Client: The target is the killer suppression protein HigA from Fibrobacter: MQVVFADKELARCAGDRAYAVRKLGQRRADVYSVRIDALLRAVDLDSLKYVAGRFHELVGDRAGQWACDLDHPYRLIFKPVLNSDGNIVGLIVEQTVSILEIVDYHK

My starting design is an 83-residue minibinder: QELRLTGDMSFEEGVIAAFTLVFRNGISASEAVEQVKRASGYDLEDLIFQVRVAVKLKARVGGISPEEEERRLRQLDELEASQ

In silico complex, binder last:
Amino acid sequence: MQVVFADKELARCAGDRAYAVRKLGQRRADVYSVRIDALLRAVDLDSLKYVAGRFHELVGDRAGQWACDLDHPYRLIFKPVLNSDGNIVGLIVEQTVSILEIVDYHK
Amino acid sequence: QELRLTGDMSFEEGVIAAFTLVFRNGISASEAVEQVKRASGYDLEDLIFQVRVAVKLKARVGGISPEEEERRLRQLDELEASQ
Repeated sequence: MQVVFADKELARCAGDRAYAVRKLGQRRADVYSVRIDALLRAVDLDSLKYVAGRFHELVGDRAGQWACDLDHPYRLIFKPVLNSDGNIVGLIVEQTVSILEIVDYHK
Repeated sequence: QELRLTGDMSFEEGVIAAFTLVFRNGISASEAVEQVKRASGYDLEDLIFQVRVAVKLKARVGGISPEEEERRLRQLDELEASQ
């Protein structure tokens, strides 16, 4: 899938290992890189259910968003990109997800 | 499906448009970013940054060759330096 970033710090963390280690710590930066690579390799959202990291769709106030595990207690939040009509905006070949934030799951 | 460059596109839609121009239409990375900037008015530095990350990530998972990665990153470096 294509991966875009709603947050510039998370985009920089994805493209710069040294920066990611400074901002997230080594363990979180390592797991973050693994999760981003899994998204890049996945053909679609449904294929993520077979990938390590507990990728799942959220409900309630975060309906339409997705989560996966980072280092405990952190999770990565992302969403499929939709057009102005509420449809998923995609390249003809690839679906796209937007990386939103890292959250502390105990909050 | 055709990607439309409109003044009301979100930043994420603008970044996707730049990716489409580069990876599907074979447009240079610098020209793709400039087209999206002209249509949207988004900050050129922010667009260059997002496209640079996308090129690095695409290469990391084997989606483009190392030669293609270097060429596209050089196009973005030259565009950024011209600012």

How does it sit?

Consultant: Mainly on two helices. In helix 1, E12 reaches target K79 and S98, V15 and F19 cover target V4, and I16, T20 and R24 lie along target V81, T96, L91 and I92. In helix 3, F49, V53, L57 and V61 rest on a largely helical patch including target A11, A14 and L40, while D46, K58 and R60 form salt bridges. All structures and binding effects here are computed, not measured.

Client: What does the mutation K58G do in helix 3?

Consultant: The modelled interface deteriorates. Lysine pairs with target E94, whereas glycine makes no lasting contact and may also loosen the helix. The starting design remains the current lead.

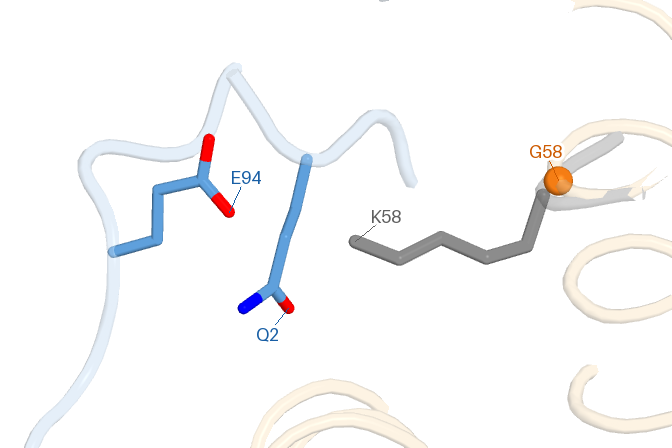
K58G near target Q2 and E94, with the old side chain gray, the new one orange and target residues blue. Only one of the repeated predictions is pictured each time, with dashes for its possible hydrogen bonds; the text goes by what most predictions agree on, which may be fewer bonds.

Client: And Q50F, on the same helix?

Consultant: It makes little difference and is not kept. Glutamine's hydrogen bond to the backbone of target F5 gives way to ring packing against target F5, D7, K8 and A11. Binder V15 and F19 leave target V4, so gains and losses may cancel.

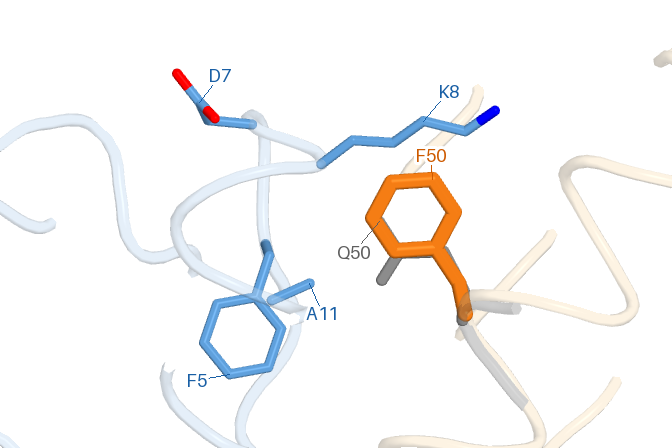
Q50F with target F5, D7, K8 and A11.

Client: What about D8P, in the binder's N-terminal loop?

Consultant: The modelled interface improves, and this mutant becomes the current lead. Aspartate has no stable partner, but proline's backbone hydrogen-bonds to target N87. Binder R4 and T6 also pair backbone to backbone with target V89 and N87, and L5 meets target I88. Proline's rigidity probably favors this strand-like arrangement.

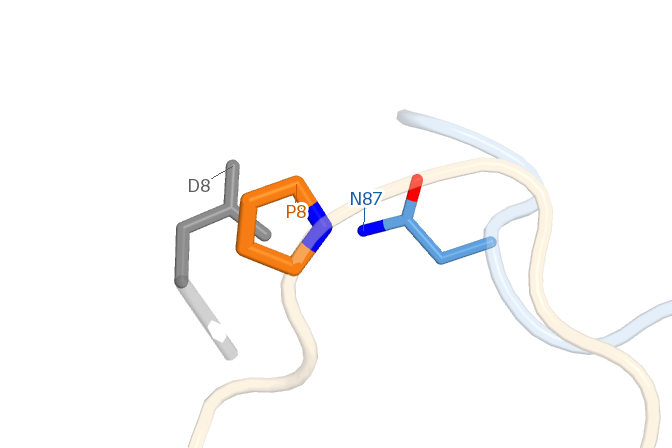
D8P beside target N87.

Client: How does L3K fare, earlier in that loop?

Consultant: It is expected to hurt badly. In the current lead, leucine rests against target L91. Lysine loses that contact, and binder L5 and T6 lose their hold on the target's loop, suggesting that a hydrophobic anchor has gone.

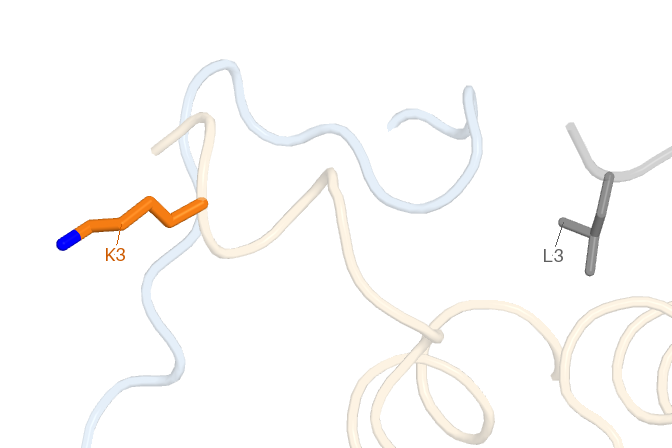
L3K, with the old binder overlaid on the new pose.

Client: What happens with F49G in helix 3?

Consultant: The modelled interface deteriorates. The ring lies across target K8, A11 and R12, whose aliphatic portions offer a nonpolar surface. Glycine has no side chain to cover it.

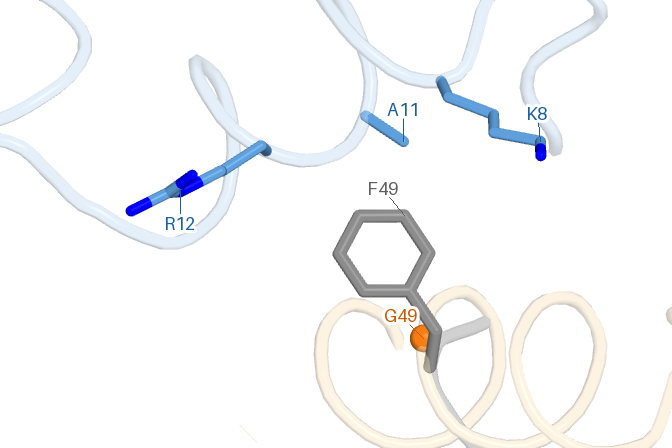
F49G facing target K8, A11 and R12.

Client: And L3T, back in the loop?

Consultant: The predicted deterioration is large. Threonine, shorter and more polar, fails to keep leucine's contact with target L91, and the backbone pairing of binder R4 and T6 disappears. A salt bridge gained between binder E12 and target K79 does not compensate.

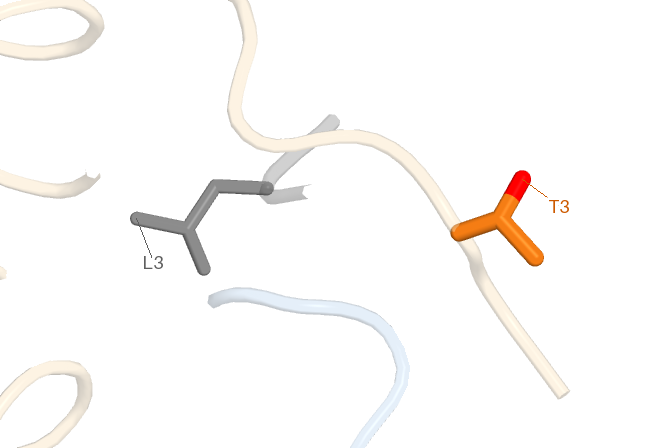
L3T, with the old binder superimposed on the new pose.

Client: What does L3N do there?

Consultant: This too is expected to hurt greatly. Asparagine has no steady contact with target L91, while binder R4 loses its bond to target V89 and L5 leaves target I88. Asparagine is close to leucine in size, so the three replacements together point to a need for hydrophobicity.

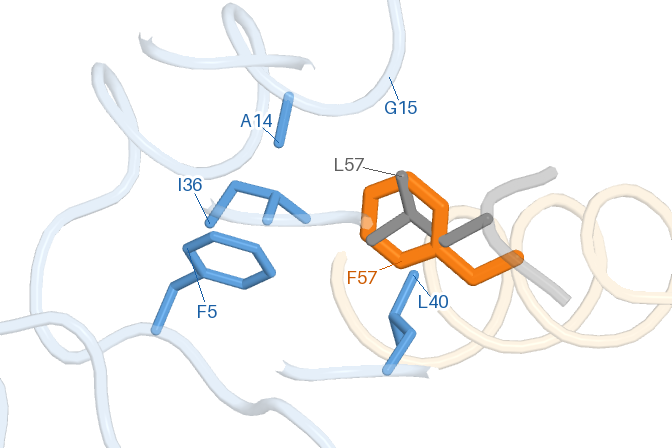
L3N, with the old binder laid over the new pose.

Client: How about L57F in helix 3?

Consultant: The modelled interface deteriorates sharply. Both side chains sit among target F5, A14, I36 and L40, but with phenylalanine, binder F49 loses target K8 and V53 loses target A11. The ring may be too bulky for the pocket, displacing the helix.

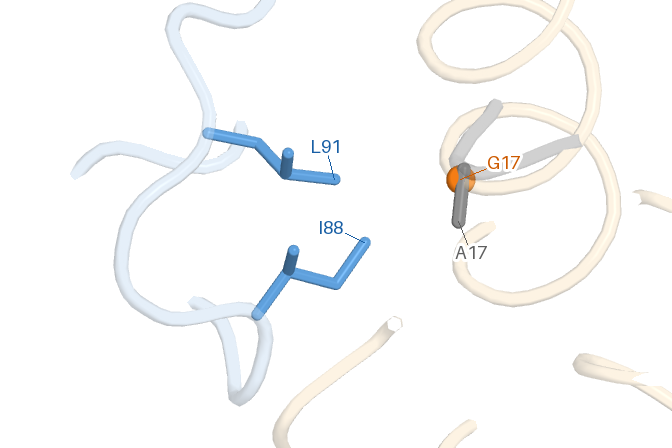
L57F among target F5, A14, G15, I36 and L40.

Client: And A17G in helix 1?

Consultant: The prediction is essentially unchanged, so alanine stays. It only grazes target I88 and L91, and glycine still brushes I88, as befits a peripheral position.

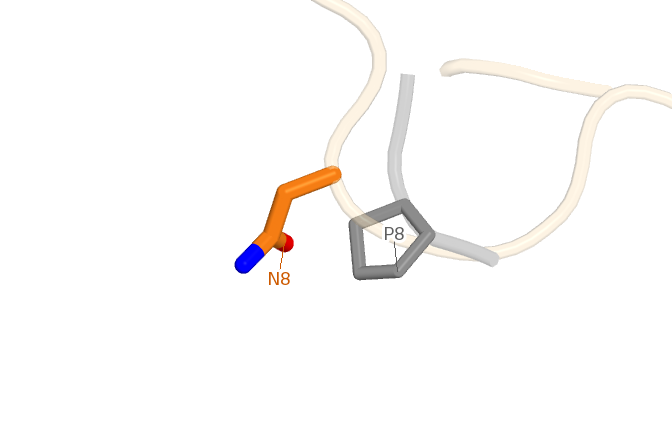
A17G near target I88 and L91.

Client: What comes of P8N in the loop?

Consultant: It is expected to hurt. The backbone hydrogen bond to target N87 goes, as does the contact of binder L5 with target I88. Like aspartate, asparagine presumably leaves the loop freer than proline does.

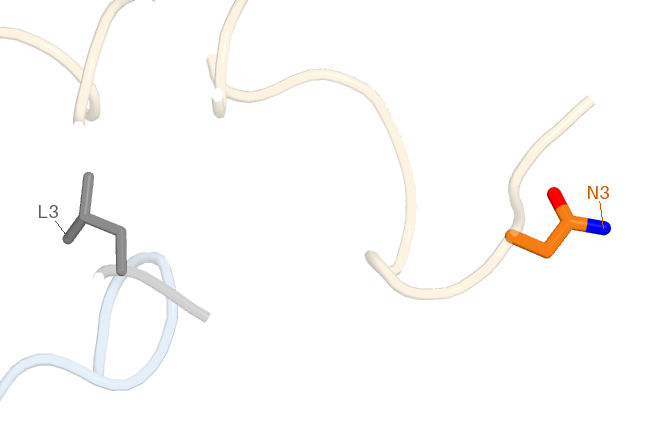
P8N, with the old binder overlaid on the new pose.

Client: What about I16Y in helix 1?

Consultant: The modelled interface deteriorates. Isoleucine fits against target V81, V93 and T96, whereas tyrosine trades both valines for target Q2 and L91. Although binder T20 and R24 gain contacts, a compact aliphatic side chain seems to suit this patch better.

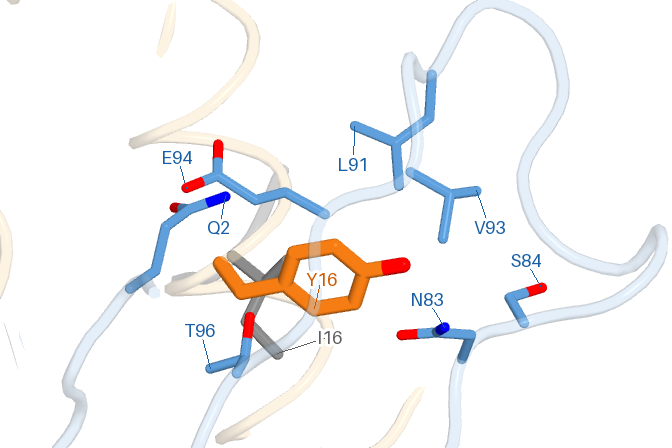
I16Y with target Q2, N83, S84, L91, V93, E94 and T96.

Client: And the loop mutation R4G?

Consultant: That one is expected to hurt. Arginine lies against target V89 and pairs with its backbone. Glycine does neither, and binder L5 and T6 lose contacts too. Glycine could make the same backbone bond in principle, so its flexibility or the missing packing may be responsible.

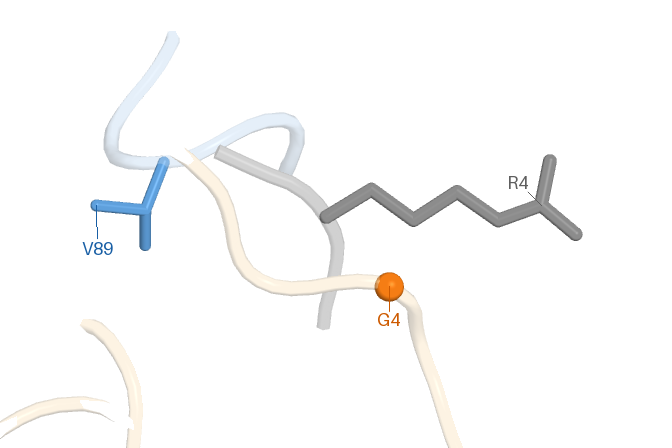
R4G beside target V89.

Client: How does T6L fare, two residues along?

Consultant: It comes out about level and is not carried forward. Leucine gives up threonine's hydrogen bond to target G86 and leans on target G86 and V89 instead. The backbone pairing with target N87 survives, which may explain the tolerance.

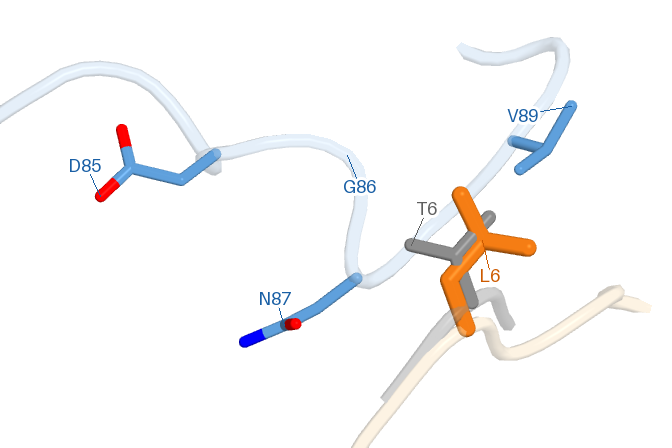
T6L with target D85, G86, N87 and V89.

Client: What does N25Y do in helix 1?

Consultant: It is expected to help, and joins D8P in the current lead. Asparagine scarcely reaches target L91, but tyrosine packs against it and hydrogen-bonds to the backbone of target I92. A ring with a polar tip seems well suited to this hydrophobic loop with accessible backbone. Binder Q1 and L21 also settle against target L91.

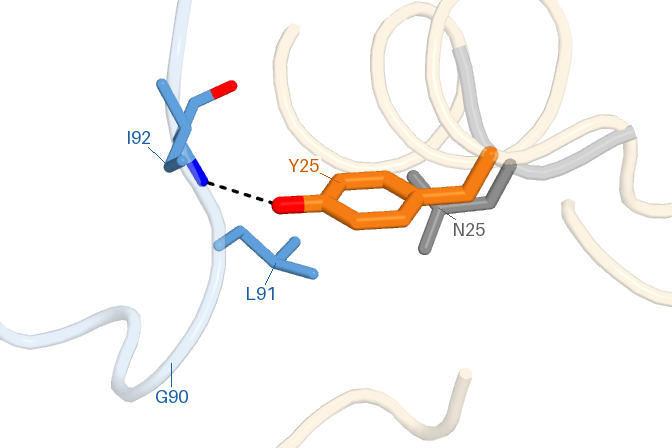
N25Y near target G90, L91 and I92.

Client: And F19L, on the same helix?

Consultant: The modelled interface improves, making this mutant the current lead. Phenylalanine rests on target V4, while leucine only skims target Q2, V3 and V4, and binder E12 loses its contact with that valine. The contacts do not explain the gain.

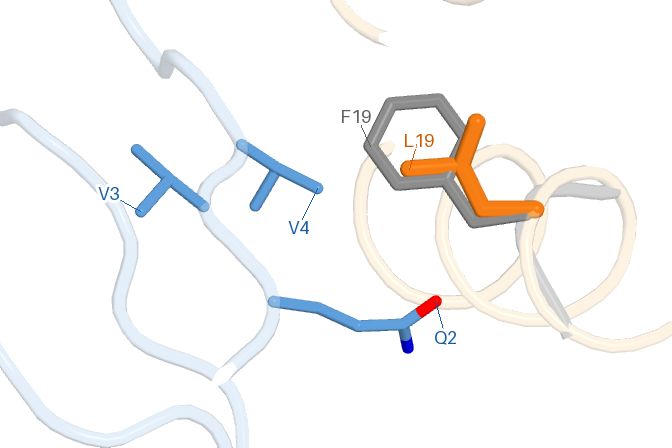
F19L facing target Q2, V3 and V4.

Client: What about R60P in helix 3?

Consultant: The modelled interface deteriorates. Arginine forms a salt bridge with target D37 and hydrogen bonds to target S33 and the A14 backbone. Proline offers none of these, merely grazes target R41, and probably strains the helix.

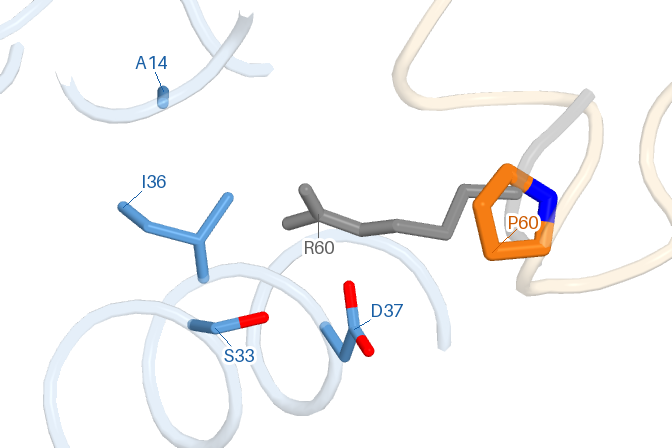
R60P with target A14, S33, I36 and D37.

Client: How does T6S do in the loop?

Consultant: No real change is predicted, and threonine stays. It pairs with the backbone of target N87 and contacts target V89, while serine only brushes V89. Neighboring binder residues lose contacts too, so the even result has no clear structural explanation.

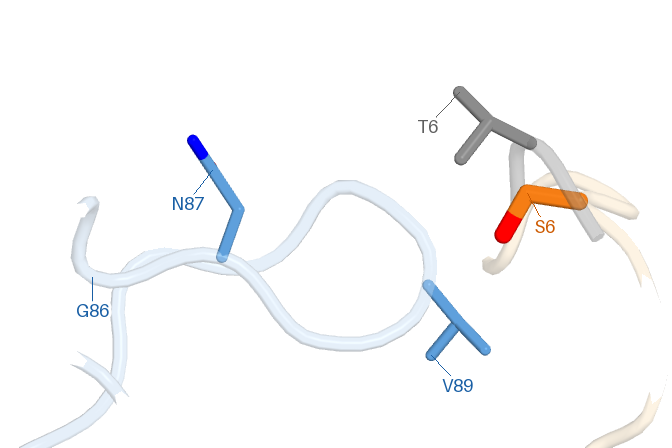
T6S near target G86, N87 and V89.

Client: And V61Y in helix 3?

Consultant: It is expected to hurt. Valine nestles against target D37, L40 and R41. Tyrosine adds hydrogen bonds to target S33 but gives up R41, and binder L57 loses target L40. Its bulk may disturb the adjacent pocket.

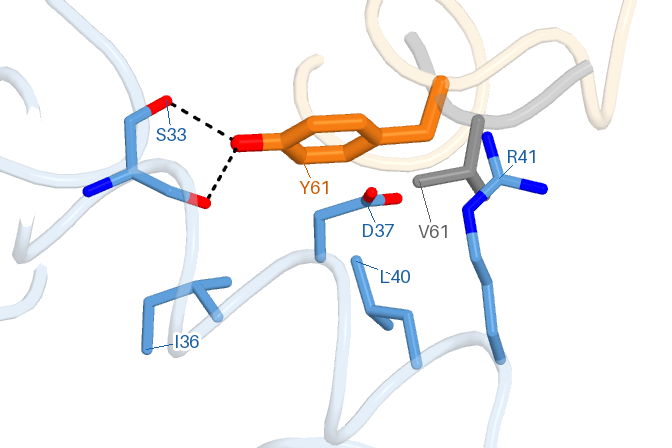
V61Y among target S33, I36, D37, L40 and R41.

Client: Which design ranks best overall?

Consultant: The one carrying D8P, F19L and N25Y. Its interface is confidently predicted and ranks far above the starting design's.

Its sequence is: QELRLTGPMSFEEGVIAALTLVFRYGISASEAVEQVKRASGYDLEDLIFQVRVAVKLKARVGGISPEEEERRLRQLDELEASQ

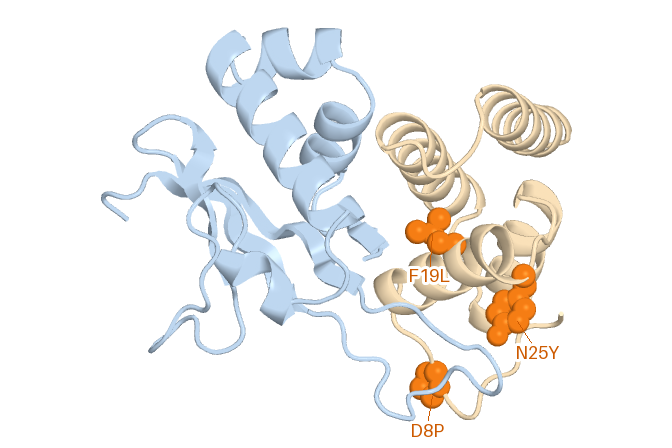
The final complex, with the target pale blue, the binder pale orange and side chains that differ from the start as orange spheres.

Client: So what does this target want from a binder?

Consultant: The predictions favor three cooperating parts. On helix 3, they favor aromatic F49 over target K8, A11 and R12, leucine at 57 in the pocket by target I36 and L40, and compact V61 beside it. Positive charges at 58 and 60 suit target E94 and D37, although the K58 bridge is not seen in the final model.

On helix 1, they favor aliphatic I16 against target V81 and T96, tyrosine at 25 reaching target L91 and I92, and leucine over phenylalanine at 19.

In the N-terminal loop, they favor backbone pairing with target N87 and V89, supported by proline at 8 and arginine rather than glycine at 4. Leucine at 3 is strongly preferred to the polar alternatives tried, even though it has no steady contact in the final model. Binder positions 6, 17 and 50 tolerate the substitutions tested.

The things to avoid in the binder, by these predictions, are polar residues at 3, aromatic bulk at 16, 57 or 61, glycine at 4, 49 or 58, and proline at 60.